Researcher: The target is a TetR/AcrR family transcriptional regulator from Shewanella: MTSTVEQILDSAESQIRIGGYNSFSVNDIATAINIKNSNIQQHFPEKADLAFAVVFRYRNQVNQALEQIERDYTNIEERLYHYASFFERAIILDNKICPCTMLGAEIDVLPSEIQTEVKQFFLDNISWLSKAIFSGKKDATLRSQQLIASLDGAALLSKLLGDPGIITQLIARFIKDSHR

The starting design is a 74-residue minibinder: SKDDLADLAHAYFVQMVKKGKIPIEEAVIKLRKMYAIIEENDKKELKKALEEVEKNGDKDIKKLAKKYLKEYIQ

Backbone model:
Amino acid sequence: MTSTVEQILDSAESQIRIGGYNSFSVNDIATAINIKNSNIQQHFPEKADLAFAVVFRYRNQVNQALEQIERDYTNIEERLYHYASFFERAIILDNKICPCTMLGAEIDVLPSEIQTEVKQFFLDNISWLSKAIFSGKKDATLRSQQLIASLDGAALLSKLLGDPGIITQLIARFIKDSHR
Amino acid sequence: SKDDLADLAHAYFVQMVKKGKIPIEEAVIKLRKMYAIIEENDKKELKKALEEVEKNGDKDIKKLAKKYLKEYIQ
């Protein structure tokens, strides 16, 4: 059972994944889920509140998933596979890029608190990768940044070129090279 | 650092939502305000915010709030 707030956030997240922050209005959300603008504004007075809530929820969802990967798998290769699979599934199942990557591409035109939340999302991921996958490496931060950049780039290319094999092959290469 | 303060604020409001203490839309509004306080380095408002976090946070959040009160306010 999905609450009104959850329906609003799901719709806004989908719109951000399609075209970013400036591609939709509160009215577009209201129309998409068949409710009044005033019902949305009761929960989220401004568009910036709504977009911030999307990032806040997504950041928490991803952090919970990362904690679960860490609990379920002690093997670094398995952790890497399950982390990378977020990007692969986004393309295979939805053909859409992650909302934080979309927002990151337009960072300079976002309200500052949304910029902060998006930045913190990527810092969370870098920190987790550094500790859970690249632990003990001198260049753990750089390896974490390289992995994220590569997965985002491969997801973009897979979508743009209509070829999910691009991200699938990239993931296979990272797993093969994970032993150094 | 501002990143450390922002991370603590986020963890606190995630805790509050998980425990059912406040709904997500209230957490969002309050967290946006706290990010602005951190960015502007408003020491008076930051002290008030960290004291709330110390009072109501779980063990780990409480410990960090105490640490940051000493490091950034005193």

What does the site look like?

Modeller: It is mostly helical, with the target's Phe52 and Phe56 flanked by charged residues such as Asp49, Arg59, Glu113 and Glu117. The binder's first helix lies along Phe56, Arg59 and Gln120, while its second runs from His43 across Phe52 to Glu113. All structures and binding outcomes here are predictions, with no affinity measurements behind them. Each variant is compared with the template, the best design so far, and mutations are always in the binder.

Researcher: What do Arg32His and Tyr35His do together?

Modeller: They are predicted to impair binding severely, and no reliable pose emerges. In the template, Arg32 on the second helix forms salt bridges with the target's Asp49 and Glu113, while Tyr35 rests against Phe52 and hydrogen-bonds to Arg59 and Glu117. Histidine is shorter than both and mostly uncharged, so it probably replaces neither, though their effects cannot be separated.

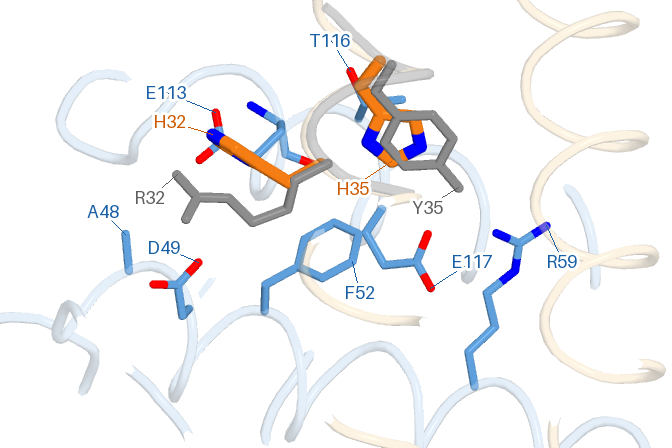
Arg32His and Tyr35His overlaid on the template's pose near Asp49, Phe52, Glu113 and Glu117, with old side chains gray, new ones orange and target residues blue. In every panel, a dashed line is a polar contact in that particular model; the text follows the consensus of the predictions, so the two can differ.

Researcher: And Glu25Gly with Arg32Gln?

Modeller: Predicted binding falls sharply, again without a dependable pose. Glycine removes the side chain that touches the target's Phe44 and hydrogen-bonds to His43, and may loosen the second helix. Glutamine cannot reproduce arginine's salt bridges. Either could be responsible.

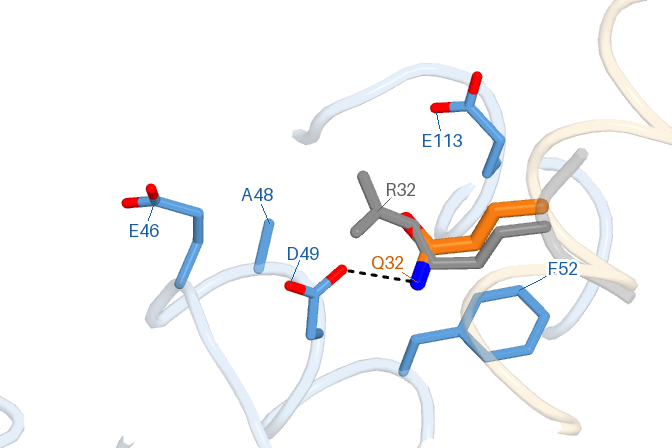
Arg32Gln beside the target's Glu46, Asp49, Phe52 and Glu113.

Researcher: What about Phe13Gln, on the first helix?

Modeller: That is predicted to impair binding. Phe13 only grazes the target's Phe56, and glutamine actually makes fuller contact, but the binder's His10 loses its hydrogen bond to Arg59. Perhaps the phenylalanine helps hold the binder's own helices in position.

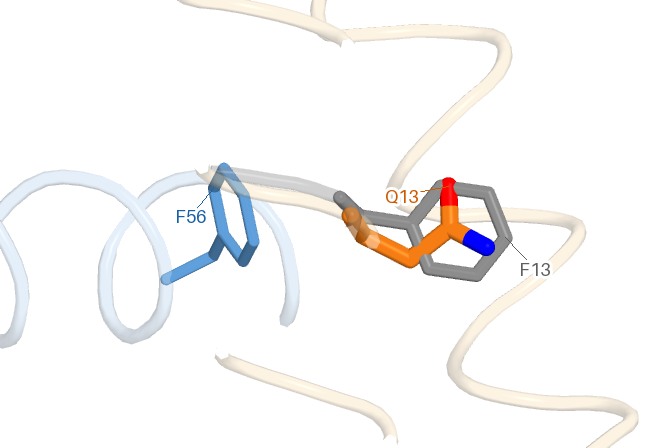
Phe13Gln next to the target's Phe56.

Researcher: How does Asp7Asn with Glu39Leu fare?

Modeller: The pair is predicted to improve binding greatly and becomes the template. Asp7 has a salt bridge to the target's Arg59 but also sits near the negative Asp124. Neutral asparagine hydrogen-bonds to Arg59 and presumably escapes that repulsion. On the second helix, Glu39 has no lasting contact, whereas leucine settles against Ser112. The binder's Ile29 also reaches Pro45, and Arg32 gains a salt bridge with Glu46. Shedding negative charge near an acidic surface may help, but neither mutation can claim the gain alone.

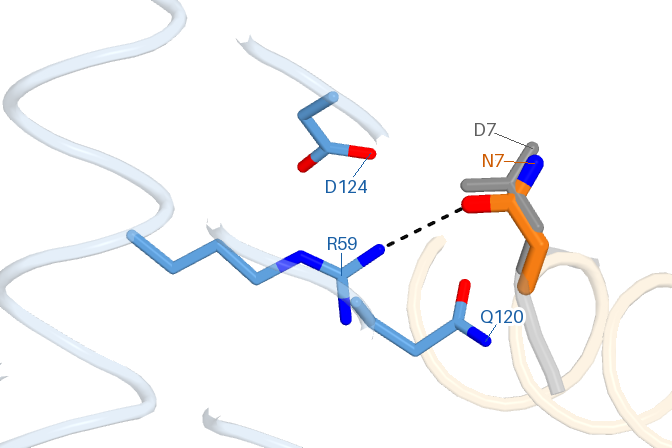
Asp7Asn among the target's Arg59, Gln120 and Asp124.

Researcher: What follows from Leu31Ala and Leu39Tyr?

Modeller: They are expected to impair binding badly. Leu31 on the second helix spans the target's Phe52 and Phe56, while alanine reaches only Phe52. Tyrosine at 39 meets Thr116 instead of Ser112. Poorer coverage of the aromatic patch is a plausible cause, although the bulkier tyrosine may contribute.

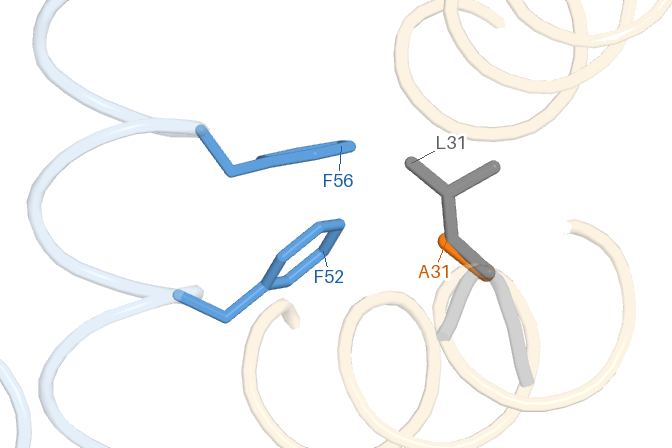
Leu31Ala facing the target's Phe52 and Phe56.

Researcher: And Glu25Met with Arg32Ser?

Modeller: These are predicted to impair binding heavily, leaving the binder's placement uncertain. Methionine gives up the glutamate's hydrogen bond to the target's His43. Serine has neither the length nor the charge to bridge Glu46, Asp49 and Glu113, which I suspect matters more.

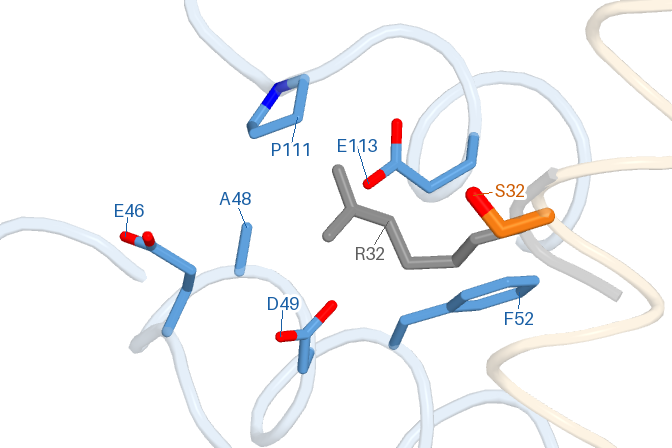
Arg32Ser near the target's Glu46, Asp49, Phe52 and Glu113.

Researcher: Back on the first helix, what about Asn7Ser and His10Arg?

Modeller: Modelled binding is much weaker. Serine loses Asn7's hydrogen bond to the target's Arg59, and the binder's Ala6 leaves Gln120. Arg10 makes a salt bridge with Glu117 and hydrogen bonds to Asn60 and the Phe56 backbone. However, it puts positive charge beside Arg59, to which histidine hydrogen-bonds in the template. That repulsion and the lost contacts may outweigh the additions.

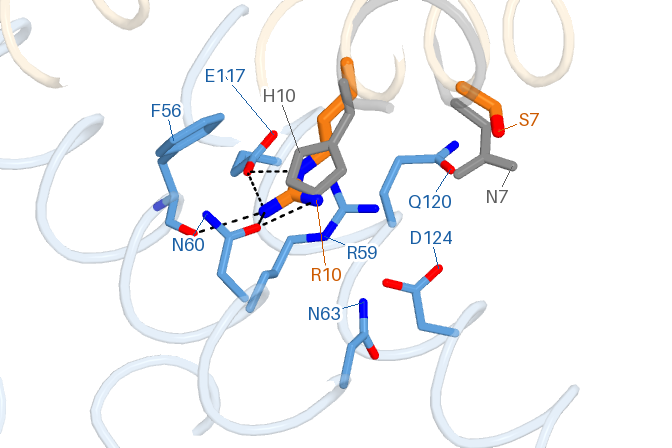
His10Arg and Asn7Ser around the target's Phe56, Arg59, Asn60 and Glu117.

Researcher: What does His10Phe do by itself?

Modeller: It is predicted to leave binding about the same, so the template stays. Phenylalanine gives up histidine's hydrogen bonds to the target's Arg59 and Glu117, but lies against both, as well as Phe56 and Asn60. Broader packing seems to offset the lost polar bonds.

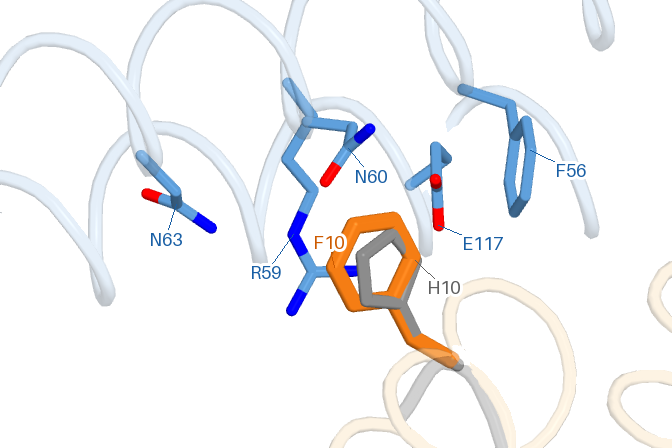
His10Phe with the target's Phe56, Arg59, Asn60 and Glu117.

Researcher: And Glu25Pro?

Modeller: It is predicted to improve binding, and the template takes it on. Proline forfeits the hydrogen bond to the target's His43 but stays against His43 and Phe44 and adds Val5, although the binder's Ile24 slips off Phe56. Position 25 is near the start of the second helix, where proline is readily accommodated, and its compact nonpolar ring probably suits this corner better than a charge.

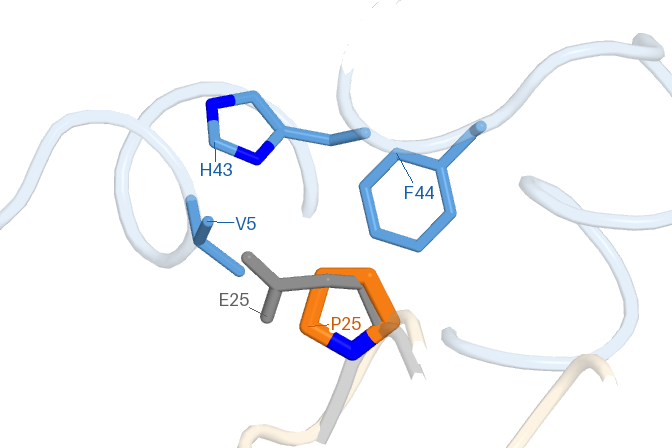
Glu25Pro beside the target's Val5, His43 and Phe44.

Researcher: What happens with His10Glu and Tyr35Glu?

Modeller: The prediction is that they impair binding drastically, with no trustworthy pose. In the template, both residues hydrogen-bond to the target's Glu117, and their rings cover Phe56 and Phe52 respectively. Glutamates would strip away that cover and bring negative charge toward Glu117, a likely repulsion.

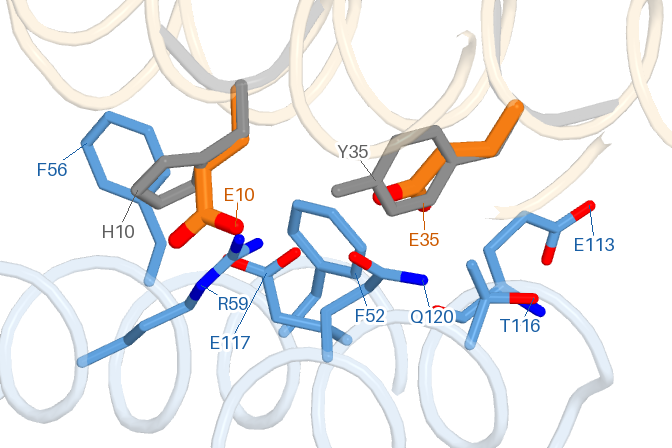
Tyr35Glu and His10Glu overlaid on the template's pose near the target's Phe52, Phe56, Arg59 and Glu117.

Researcher: How about Arg32Trp with Leu39His?

Modeller: A large loss of binding is predicted, and the complex is not convincingly defined. Tryptophan offers bulk but no charge for the target's acidic cluster around Asp49. Histidine puts a polar ring where leucine meets Ser112. Both could cost something.

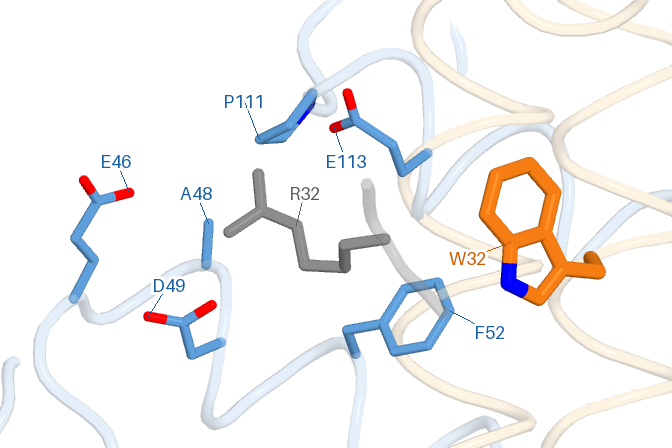
Arg32Trp overlaid on the template's pose among the target's Glu46, Asp49, Phe52 and Glu113.

Researcher: And Val28Met with Arg32Tyr?

Modeller: This variant is predicted to impair binding strongly and has no clear placement. Val28 on the second helix nestles among the target's Asp49, Phe52, Ala53 and Phe56, where methionine may be too long. Tyrosine, meanwhile, cannot supply Arg32's salt bridges.

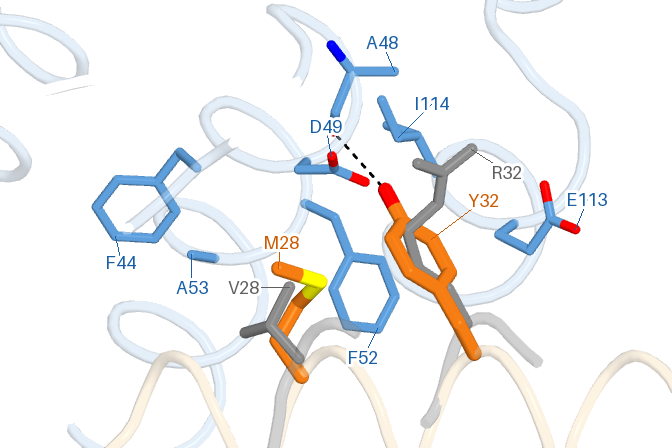
Arg32Tyr and Val28Met near the target's Asp49, Phe52, Ala53 and Glu113.

Researcher: What do Pro25Ala and Arg32Phe give?

Modeller: Far weaker predicted binding, without a credible pose. Alanine offers less surface than proline to the target's Val5, His43 and Phe44, and phenylalanine leaves the acidic cluster without a positive partner. Every Arg32 replacement so far fares badly, which suggests its charge and reach matter, though each comes with another mutation.

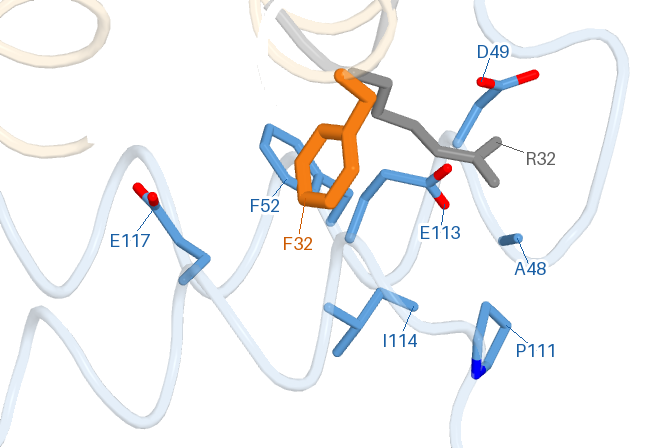
Arg32Phe overlaid on the template's pose beside the target's Asp49, Phe52 and Glu113.

Researcher: What about His10Phe combined with Ile24Leu?

Modeller: Together they are predicted to improve binding, and both enter the template. Phe10 again trades hydrogen bonds for broader packing. Near the start of the second helix, Ile24 merely brushes the target's Glu6 and Leu9, whereas leucine fits against Leu9, Phe44 and Phe56. Since His10Phe alone is neutral in an earlier template, leucine may supply the gain, but it is never tested separately.

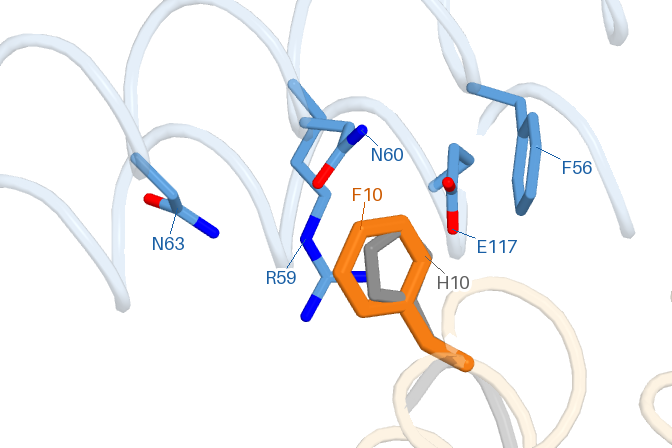
His10Phe facing the target's Phe56, Arg59, Asn60 and Glu117.

Researcher: And Phe10Ile with Pro25Leu?

Modeller: Those are predicted to impair binding markedly, and no pose is reliable. Isoleucine lacks the flat ring that spreads across the target's Phe56, Arg59, Asn60 and Glu117, while leucine may crowd His43 and Phe44. Both are nonpolar, so shape seems to matter, though I cannot say at which position.

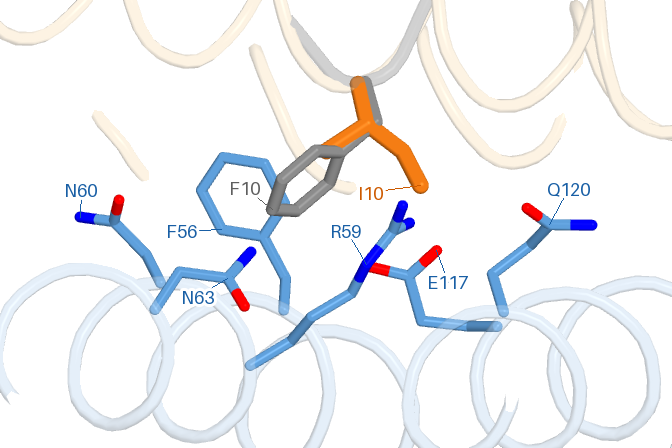
Phe10Ile overlaid on the template's pose near the target's Phe56, Arg59, Asn60 and Glu117.

Researcher: What does Val28Leu do?

Modeller: It is predicted to impair binding severely, and the binder can no longer be placed with confidence. Leucine adds just one carbon and branches farther from the backbone. Valine's niche among the target's Asp49, Phe52, Ala53 and Phe56 probably has no room for that, which would also fit the methionine variant.

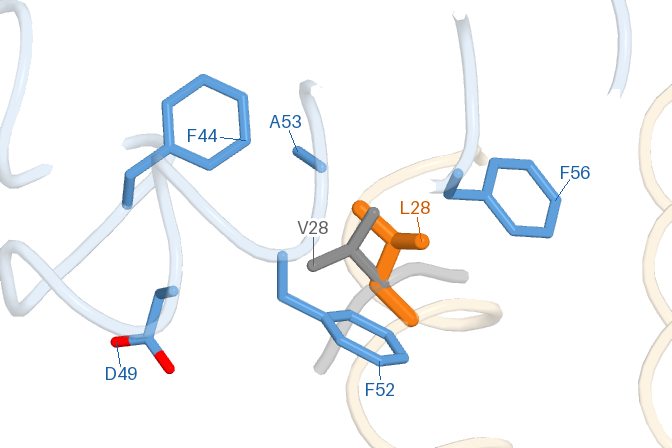
Val28Leu among the target's Asp49, Phe52, Ala53 and Phe56.

Researcher: Which design comes out best overall?

Modeller: The one carrying Asp7Asn, His10Phe, Ile24Leu, Glu25Pro and Glu39Leu. It has a confidently modelled interface and is predicted to bind far better than the start.

Its sequence is: SKDDLANLAFAYFVQMVKKGKIPLPEAVIKLRKMYAIILENDKKELKKALEEVEKNGDKDIKKLAKKYLKEYIQ

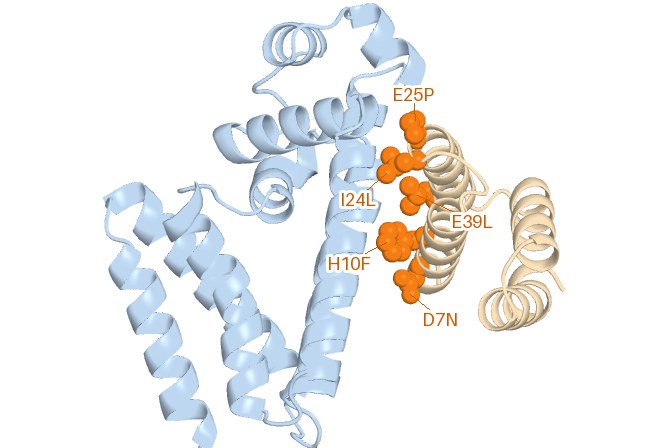
The whole final complex, with the target pale blue, the binder pale orange and side chains that differ from the start as orange spheres.

Researcher: So what does this target want from a binder?

Modeller: The predictions favor closely fitted nonpolar cover over its Phe44, Phe52 and Phe56. On the binder, that means a small valine at 28, leucines at 24 and 31, and proline at 25 against the target's Val5 and His43. Position 10 suits a ring, either histidine or phenylalanine, and Phe13 is worth keeping despite its minimal contact.

Around that patch, they favor Arg32 reaching the target's Glu46, Asp49 and Glu113, and Tyr35 covering Phe52 while hydrogen-bonding to Arg59 and Glu117. Neutral Asn7 beside Arg59 and Leu39 against Ser112 are favored as a pair.

The clearest things to avoid are a longer side chain at 28 and glutamine at 13. Evidence from paired mutations also argues against replacing Arg32 or Tyr35, shrinking Leu31, putting either charge at 10, or bringing acidic side chains near the target's Glu117 and Asp124.